# Nanobody substitutions against a RelE family toxin

The target is a RelE family toxin component of a Bacteroidales toxin-antitoxin system.

Target sequence: MNYSITTSSYFDVAAKKLAKKYPSFKDDLVNFGKSLLENPKQGTELAPGIRKIRMAIKSKGKGKSGGARVITYNFITHEMDGEIVLLLIYDKEDASTAKVNVLKEIIKEEGYPIQ

Starting nanobody (both chains are numbered sequentially): EVQLQASGGGLVQAGGSLRLSCAASGRTEYSYAMAWFRQAPGKEREFVTAISYSGRSTSYTDSVKGRFTISRDNAKNTVYLEMNSLKPEDTAVYYCATMLMPFSNPSAMGLTILYWGQGTQVTVSS

This is the structural model for those sequences.
Amino acid sequence: MNYSITTSSYFDVAAKKLAKKYPSFKDDLVNFGKSLLENPKQGTELAPGIRKIRMAIKSKGKGKSGGARVITYNFITHEMDGEIVLLLIYDKEDASTAKVNVLKEIIKEEGYPIQ
Amino acid sequence: EVQLQASGGGLVQAGGSLRLSCAASGRTEYSYAMAWFRQAPGKEREFVTAISYSGRSTSYTDSVKGRFTISRDNAKNTVYLEMNSLKPEDTAVYYCATMLMPFSNPSAMGLTILYWGQGTQVTVSS
């Protein structure tokens, strides 16, 4: 199974804000993406294909538990190919996990395949 | 660890067409998105277009929409840029790059660039 990563419009807006706030964010996001491709099913599953994953922010200095949270959605594009969408990202201190029904509405709104 | 070889540049008259290729070699353990950037003389390198690994997602800067088409052949680890209706303002060195993930917003596209290729010169004469 060959996974690739894409992002939602919600993720993009939040990621730009975090990149301005934390000098390490670009490197942190790259490292997170590599980890995600090596282990696509990490973190806590909130619903089928929807996961919450911890991401360290090095310049924040609090490890993975004190960094950011990334909400992902995994789906199959072809028999041997999958896609991981980064739906949301938030600083742990700023927000709590969105409810599953809200996440499902984002998936529908953005037009990703429902699995 | 990944090496990118861009080719296909050259001199063409305005209104003409070119096809650029970017071949990836080396260890490709990850499914990378690919992008094209360009740098005109005296200007900063700017985003042109990107394509996700699956080819499902493409993004274009406004000035090339409808004229340029990005595609990829994953069996050959190669990305192509078809450039039609070329204008003198398209004159630049064109660089391909790998990125871990493409963003839908071009201004964020540089956040995950992993490797840059050598450039290929495109010159469009009036």
């Amino acid at each position: 199974m060959n996974y690739s990563i894409t992002t939602s419009s919600y993720f993009d807006v939040a990621a730009k804000k975090l990149a301005k706030k934390y000098p390490s964010f670009k490197d942190d996001l790259v490292n997170f993406g590599k980890s995600l491709l090596e282990n696509p099913k990490q973190g806590t599953e909130l619903a089928p294909g929807i996961r919450k994953i911890r991401m360290a922010i090095k310049s924040k200095g609090k490890g993975k538990s004190g960094g950011a949270r990334v909400i992902t959605y995994n789906f199959i594009t072809h028999e041997m190919d999958g896609e991981i969408v980064l739906l949301l990202i938030y600083d742990k201190e700023d927000a709590s996990t969105a409810k599953v029904n809200v996440l499902k509405e984002i998936i529908k709104e953005e037009g990703y395949p429902i699995q | 660890e990944v090496q990118l070889q861009a080719s296909g540049g050259g001199l063409v008259q305005a209104g003409g067409s070119l096809r650029l290729s970017c071949a990836a070699s080396g260890r490709t353990e990850y499914s990378y998105a690919m992008a094209w950037f360009r740098q005109a003389p005296g200007k900063e390198r700017e985003f042109v277009t990107a394509i996700s690994y699956s080819g499902r997602s493409t993004s274009y800067t406004d000035s090339v929409k409808g004229r340029f088409t990005i595609s990829r052949d994953n069996a050959k680890n190669t990305v192509y840029l078809e450039m039609n209706s070329l204008k003198p303002e398209d004159t630049a060195v064109y660089y391909c790059a790998t990125m871990l993930m493409p963003f839908s917003n071009p201004s964020a596209m540089g956040l995950t660039i992993l490797y840059w290729g050598q450039g290929t010169q495109v010159t469009v004469s009036s």

All structures and outcomes below are predictions from a structural model, plausible but untested by experiment.

## Trial 1: Y30D

Y30D, in the binder's CDR1, is predicted to impair binding. The starting tyrosine lies against K34 and L37 on a target helix and hydrogen-bonds to E38. The variant cannot be placed with confidence, but aspartate presumably covers less of the helix and brings a negative charge near E38. The starting design remains the incumbent, the best so far.

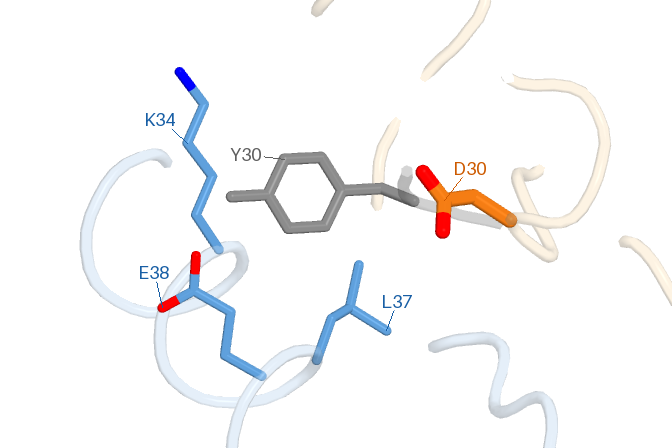
Y30D, with the old side chain in gray, the new one in orange and target K34, L37 and E38 in blue. Here and below, any dashes link polar atoms that lie close in one sampled model; the text counts only contacts that most of the models share.

## Trial 2: R56N

R56N, in CDR2, gives a poorer predicted binder and is discarded. The arginine rests against target F75 and forms a salt bridge with E83. No reliable pose emerges for the shorter, neutral asparagine, and loss of the charge pair is a likely cause.

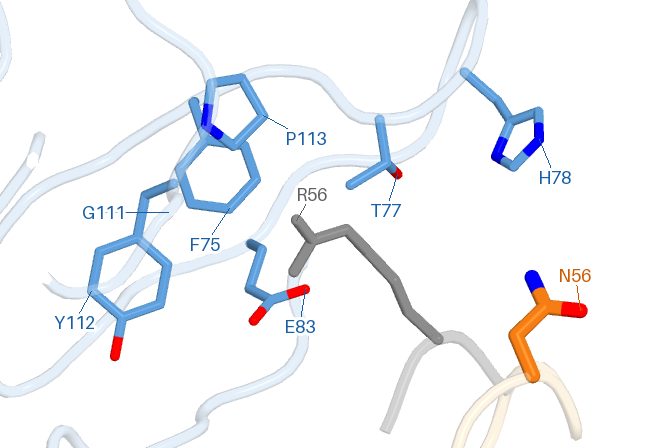
R56N with target F75, T77 and E83.

## Trial 3: S31Q+L100Q

S31Q+L100Q is inferior by the score and is not retained. In CDR1, S31 hydrogen-bonds to the backbone of target Y3 and touches S4, while L100 in CDR3 covers target V30, G33, K34 and L37. A polar amide may suit that largely nonpolar patch poorly, but the variant's placement is uncertain and the two effects cannot be separated.

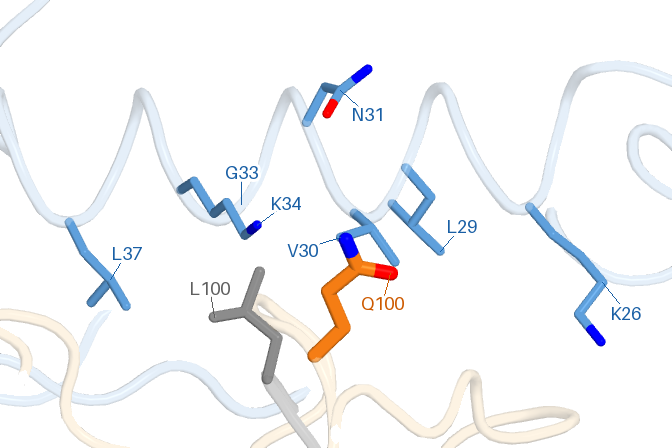
L100Q, overlaid on the earlier design's pose, with target V30, G33, K34 and L37.

## Trial 4: M101I+A108V

M101I+A108V, both in CDR3, is computed to be favorable and becomes the incumbent. Isoleucine keeps methionine's contacts with target I5, L29 and L86 but gives up T7. Valine retains alanine's contact with target K16 and also reaches D12.

Elsewhere, binder Y53 and S54 gain backbone hydrogen bonds to target S4, while binder S31 and P102 lose their packing against S4 and T6, respectively. The branched side chains may seat the loop more snugly, though neither can be credited alone.

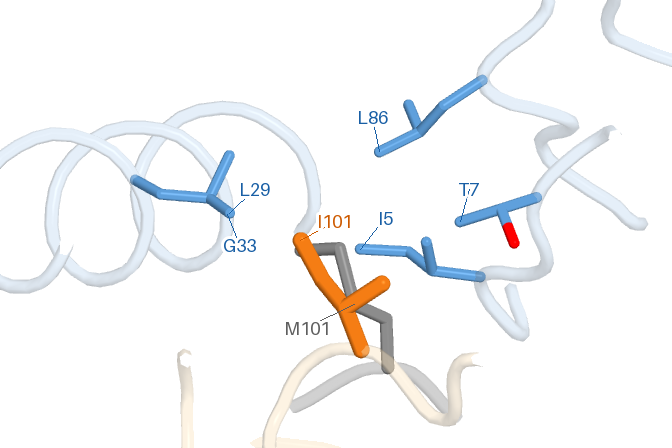
M101I with target I5, T7, L29 and L86.

## Trial 5: Y30F

Y30F is predicted to impair binding, so tyrosine stays. Phenylalanine keeps the ring that lies against target K34, L37 and E38, but lacks the hydroxyl that bonds to E38. Although the variant has no dependable pose, the result suggests that a ring alone is insufficient.

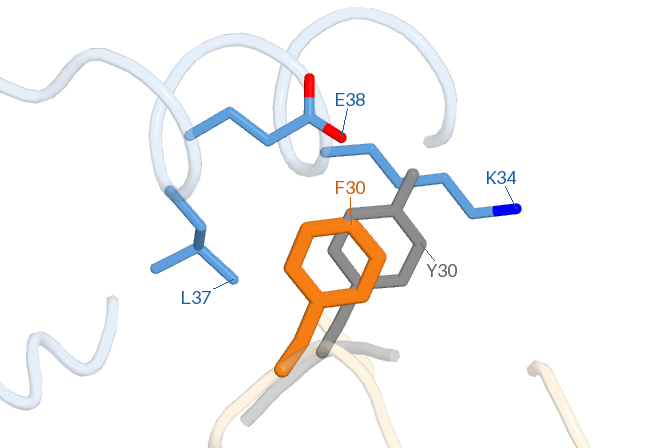
Y30F with target K34, L37 and E38.

## Trial 6: Y30E+L100E

Y30E+L100E is computed to be unfavorable and is dropped. Both original residues lie along the target helix bearing V30, K34 and L37, and the model cannot confidently dock their replacements. Despite the nearby K34, carboxylates are probably poor substitutes for this nonpolar packing, and binder E30 could also repel target E38. The share of each is unknown.

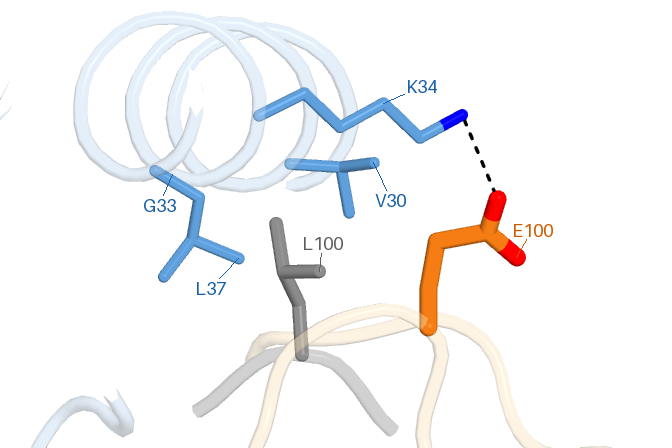
L100E with target V30, G33, K34 and L37.

## Trial 7: R56G

R56G is a far poorer predicted binder than the incumbent, which stands. Glycine removes the side chain that pairs with target E83, and the binding mode becomes uncertain. As with asparagine, the missing salt bridge probably matters; added flexibility in CDR2 may account for the larger penalty.

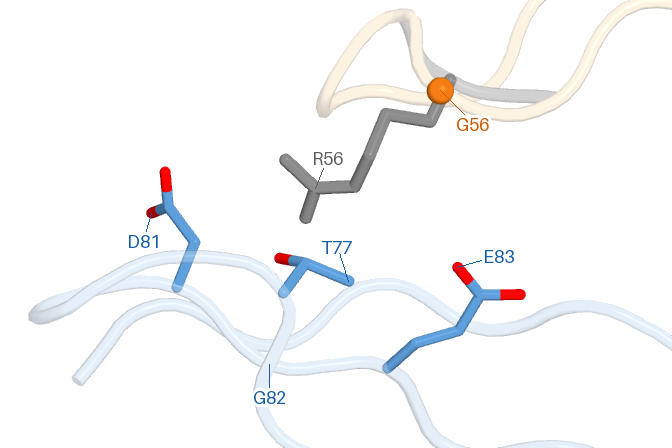
R56G with target T77, D81 and E83.

## Trial 8: Y53W+T112N

Y53W+T112N is inferior by the score and is set aside. In CDR2, tryptophan lies against target S4, where Y53 makes a backbone hydrogen bond. In CDR3, T112 sits against target L29 and V30, whereas asparagine only grazes them and K26.

Binder S31 and I101 gain packing, but the hydrogen bonds from binder S54 to target S4 and from S107 to K16 disappear, as does the contact of binder L100 with V30. Threonine's methyl group may suit this nonpolar spot better than an amide, although tryptophan could also be responsible.

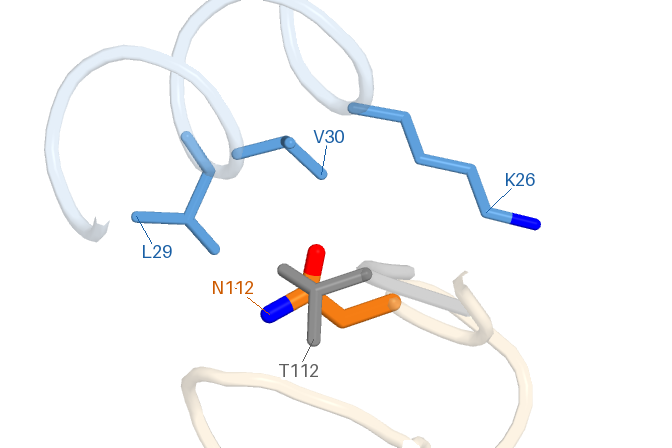
T112N with target K26, L29 and V30.

## Trial 9: S31Y

S31Y is predicted to impair binding and is not kept. The incumbent's serine only brushes target Y3 and L37, and the variant's pose is unresolved, so the contacts offer little explanation. Limited room would fit both this result and the earlier variant containing S31Q.

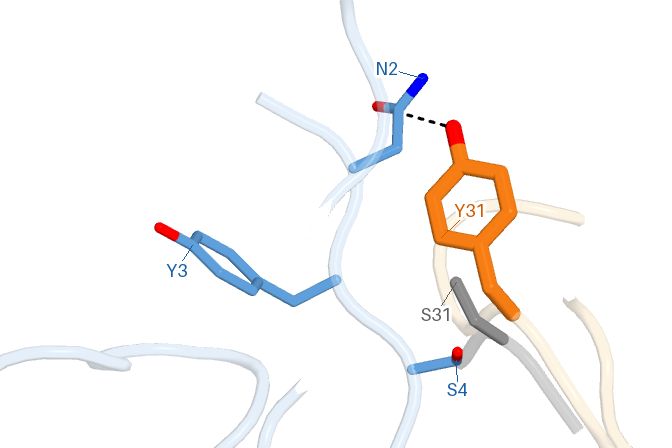
S31Y with target N2, Y3 and S4.

## Trial 10: Y30N+S107A

Y30N+S107A gives a poorer predicted binder, leaving the incumbent unchanged. Asparagine lacks the ring and reach that Y30 uses against target K34, L37 and E38. Alanine, in CDR3, lacks the hydroxyl through which S107 bonds to target K16. Either loss could matter, and the model offers no trustworthy arrangement of the complex.

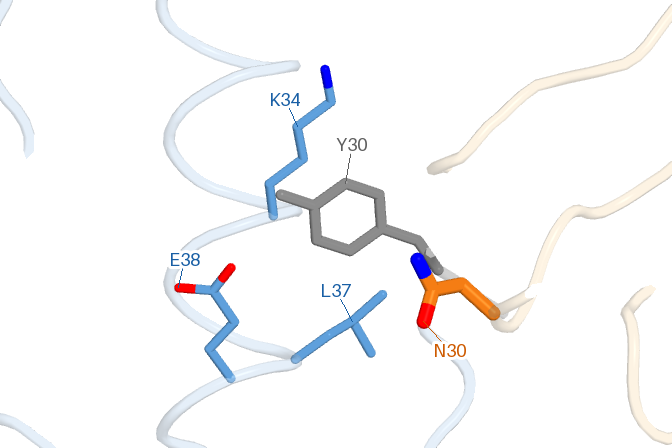
Y30N with target K34, L37 and E38.

## Trial 11: F103K+L111Y

F103K+L111Y, both in CDR3, is computed to be strongly unfavorable and is discarded. F103 nestles among target T7, F11, D12 and L29, while L111 leans on target K26. The variant is not reliably placed. Putting a charge among F11 and L29 is plausibly costly, even with D12 nearby, but the bulkier Y111 may contribute.

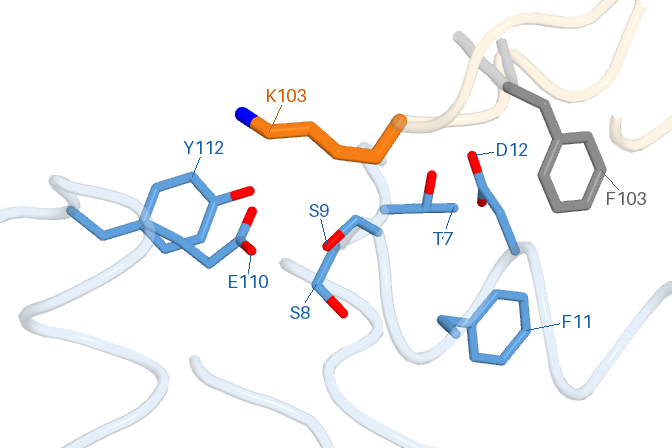
F103K, overlaid on the earlier design's pose, with target T7, F11 and D12.

## Trial 12: S104R

S104R, in CDR3, is far superior by the score and joins M101I+A108V in the incumbent. Serine hydrogen-bonds only to target D12. Arginine bonds to D12 through its backbone, adds hydrogen bonds to the target's T7 backbone and Y112, and forms a salt bridge with E110. Binder Y53 also gains packing against target S4. The long, cationic side chain appears to reach polar partners that serine cannot.

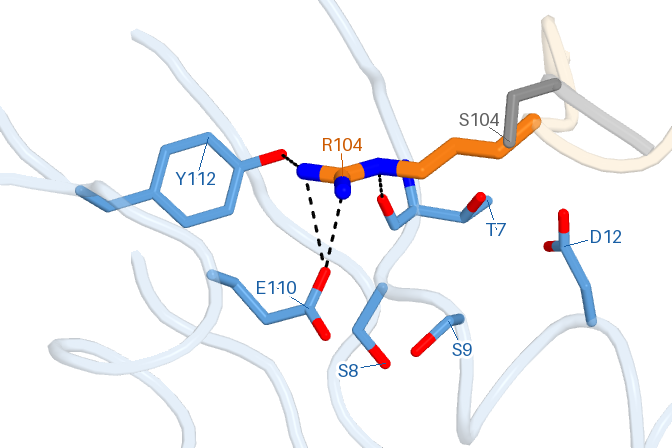
S104R with target T7, D12, E110 and Y112.

## Trial 13: F103L

F103L is predicted to impair binding, and phenylalanine is retained. Leucine still touches target F11 and D12 but no longer reaches T7 or L29. Binder Y53 and S54 also lose their backbone hydrogen bonds to target S4, though some packing is gained in CDR1 and CDR2. Hydrophobicity alone seems insufficient here, probably because the site needs the ring's size and shape.

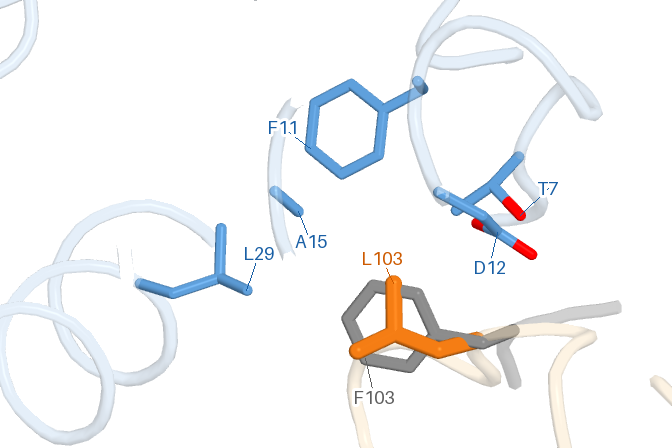
F103L with target T7, F11, D12 and L29.

## Trial 14: I101T

I101T is inferior by the score and is not carried forward. Threonine stays against target I5 and adds a hydrogen bond to its backbone, but loses isoleucine's contacts with L29 and L86. Binder R104 and L111 gain some packing, while binder S54 loses a hydrogen bond to target E83. The new polar bond apparently does not repay leaving a nonpolar cluster that both methionine and isoleucine reach.

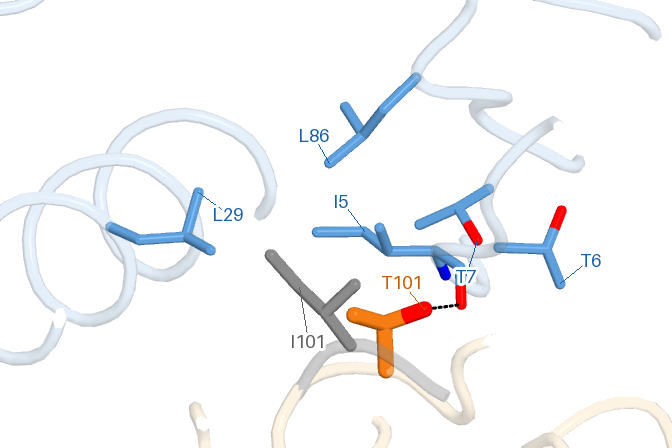
I101T with target I5, L29 and L86.

## Trial 15: F103S

F103S yields a much poorer predicted binder and is dropped. Serine hydrogen-bonds to target D12 but gives up all of the ring's packing. Binder P102 gains a backbone hydrogen bond to target T7, yet R104 loses its bond to the T7 backbone, and CDR2 loses its bonds to target S4. The penalty exceeds that for leucine, consistent with a site that needs nonpolar bulk.

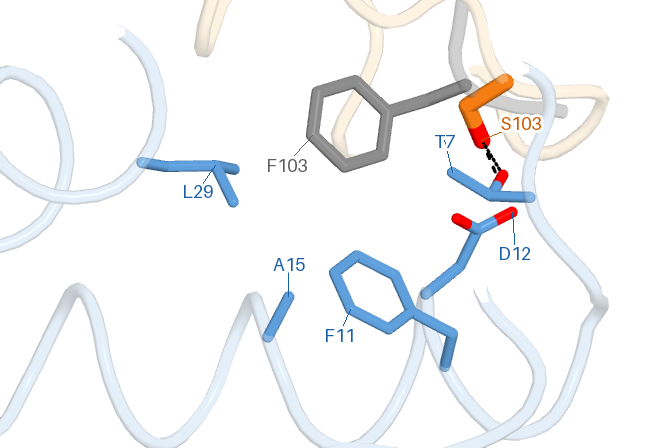
F103S with target T7, F11, D12 and L29.

## Trial 16: P102Y

P102Y, in CDR3, is predicted to improve binding greatly and enters the incumbent. Proline merely rests against target I5. Tyrosine makes backbone-to-backbone hydrogen bonds with I5 and T7 and lies against T6. Unlike proline, it has a backbone NH, which probably lets the loop pair with this target strand.

Binder R104 also gains packing against target S8, S9 and E110. These gains evidently outweigh the loss of CDR2 hydrogen bonds to target S4 and E83.

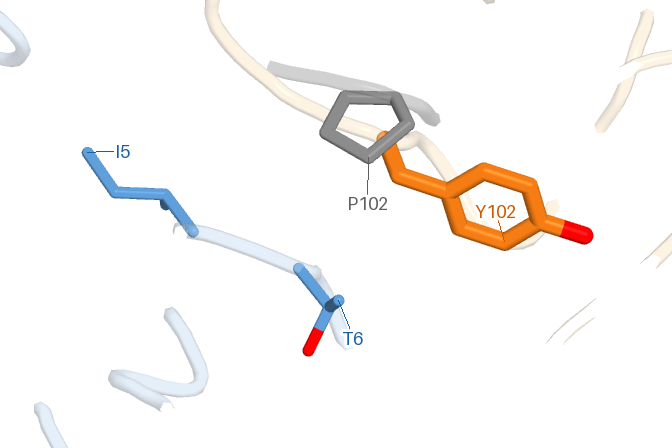
P102Y with target I5 and T6.

## Trial 17: Y102H

Y102H is computed to be unfavorable, so tyrosine remains. Histidine preserves the backbone bonds to target I5 and T7 but loses the contact with T6. Elsewhere the changes are mixed: binder I101 regains target L86 and S107 bonds to K16, while binder Y53 and R104 lose packing against S4 and S9. Because strand pairing survives, tyrosine's larger ring probably contributes in its own right.

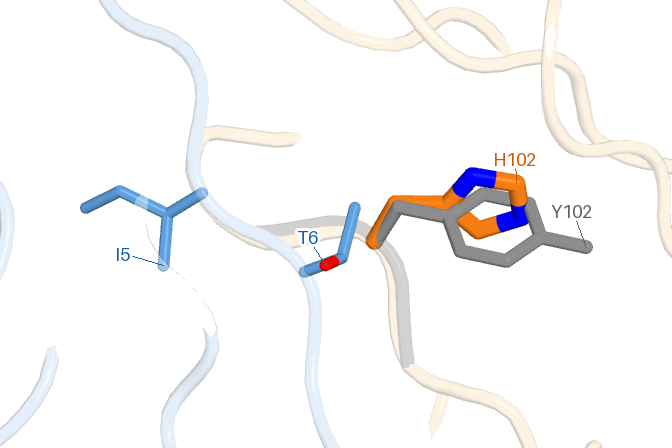
Y102H with target I5 and T6.

## The best design and what the target favors

The best design carries M101I+P102Y+S104R+A108V. It is a far better predicted binder than the starting nanobody, and its interface is modelled with confidence.

Final sequence: EVQLQASGGGLVQAGGSLRLSCAASGRTEYSYAMAWFRQAPGKEREFVTAISYSGRSTSYTDSVKGRFTISRDNAKNTVYLEMNSLKPEDTAVYYCATMLIYFRNPSVMGLTILYWGQGTQVTVSS

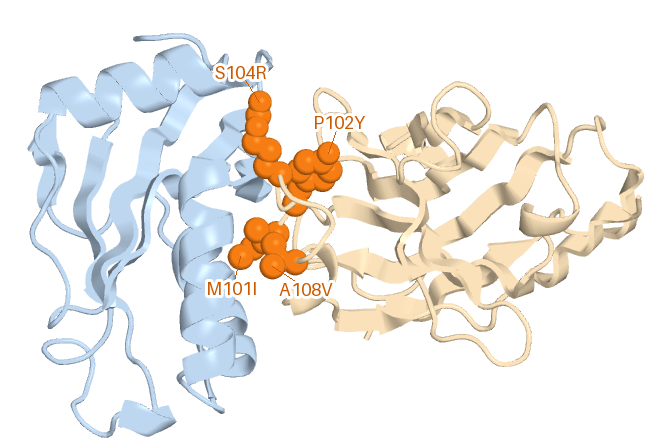
The final complex, with the target in pale blue, the binder in pale orange and side chains that differ from the start as orange spheres.

The predictions favor an interface carried mainly by CDR3. Binder position 102 does best with a free backbone NH for pairing with the target's I5–T7 strand, together with a tyrosine ring over T6. Position 103 prefers phenylalanine against target F11 and L29, and position 104 favors arginine, which reaches target E110. Position 101 suits a nonpolar side chain against target I5 and L29; isoleucine there is supported only jointly with V108.

Outside CDR3, the predictions favor Y30, with both ring and hydroxyl, on the target's K34–E38 surface, and R56 opposite target E83. Keeping L100 and T112 against the helix around target V30 also appears prudent, although each was changed only alongside another residue.

The computed results argue against proline at binder position 102, smaller or polar residues at 103, loss of the positive charge at 56 and added bulk at 31. They also discourage trading nonpolar packing for a hydrogen bond, as both I101T and F103S gain such a bond yet are poorer predicted binders.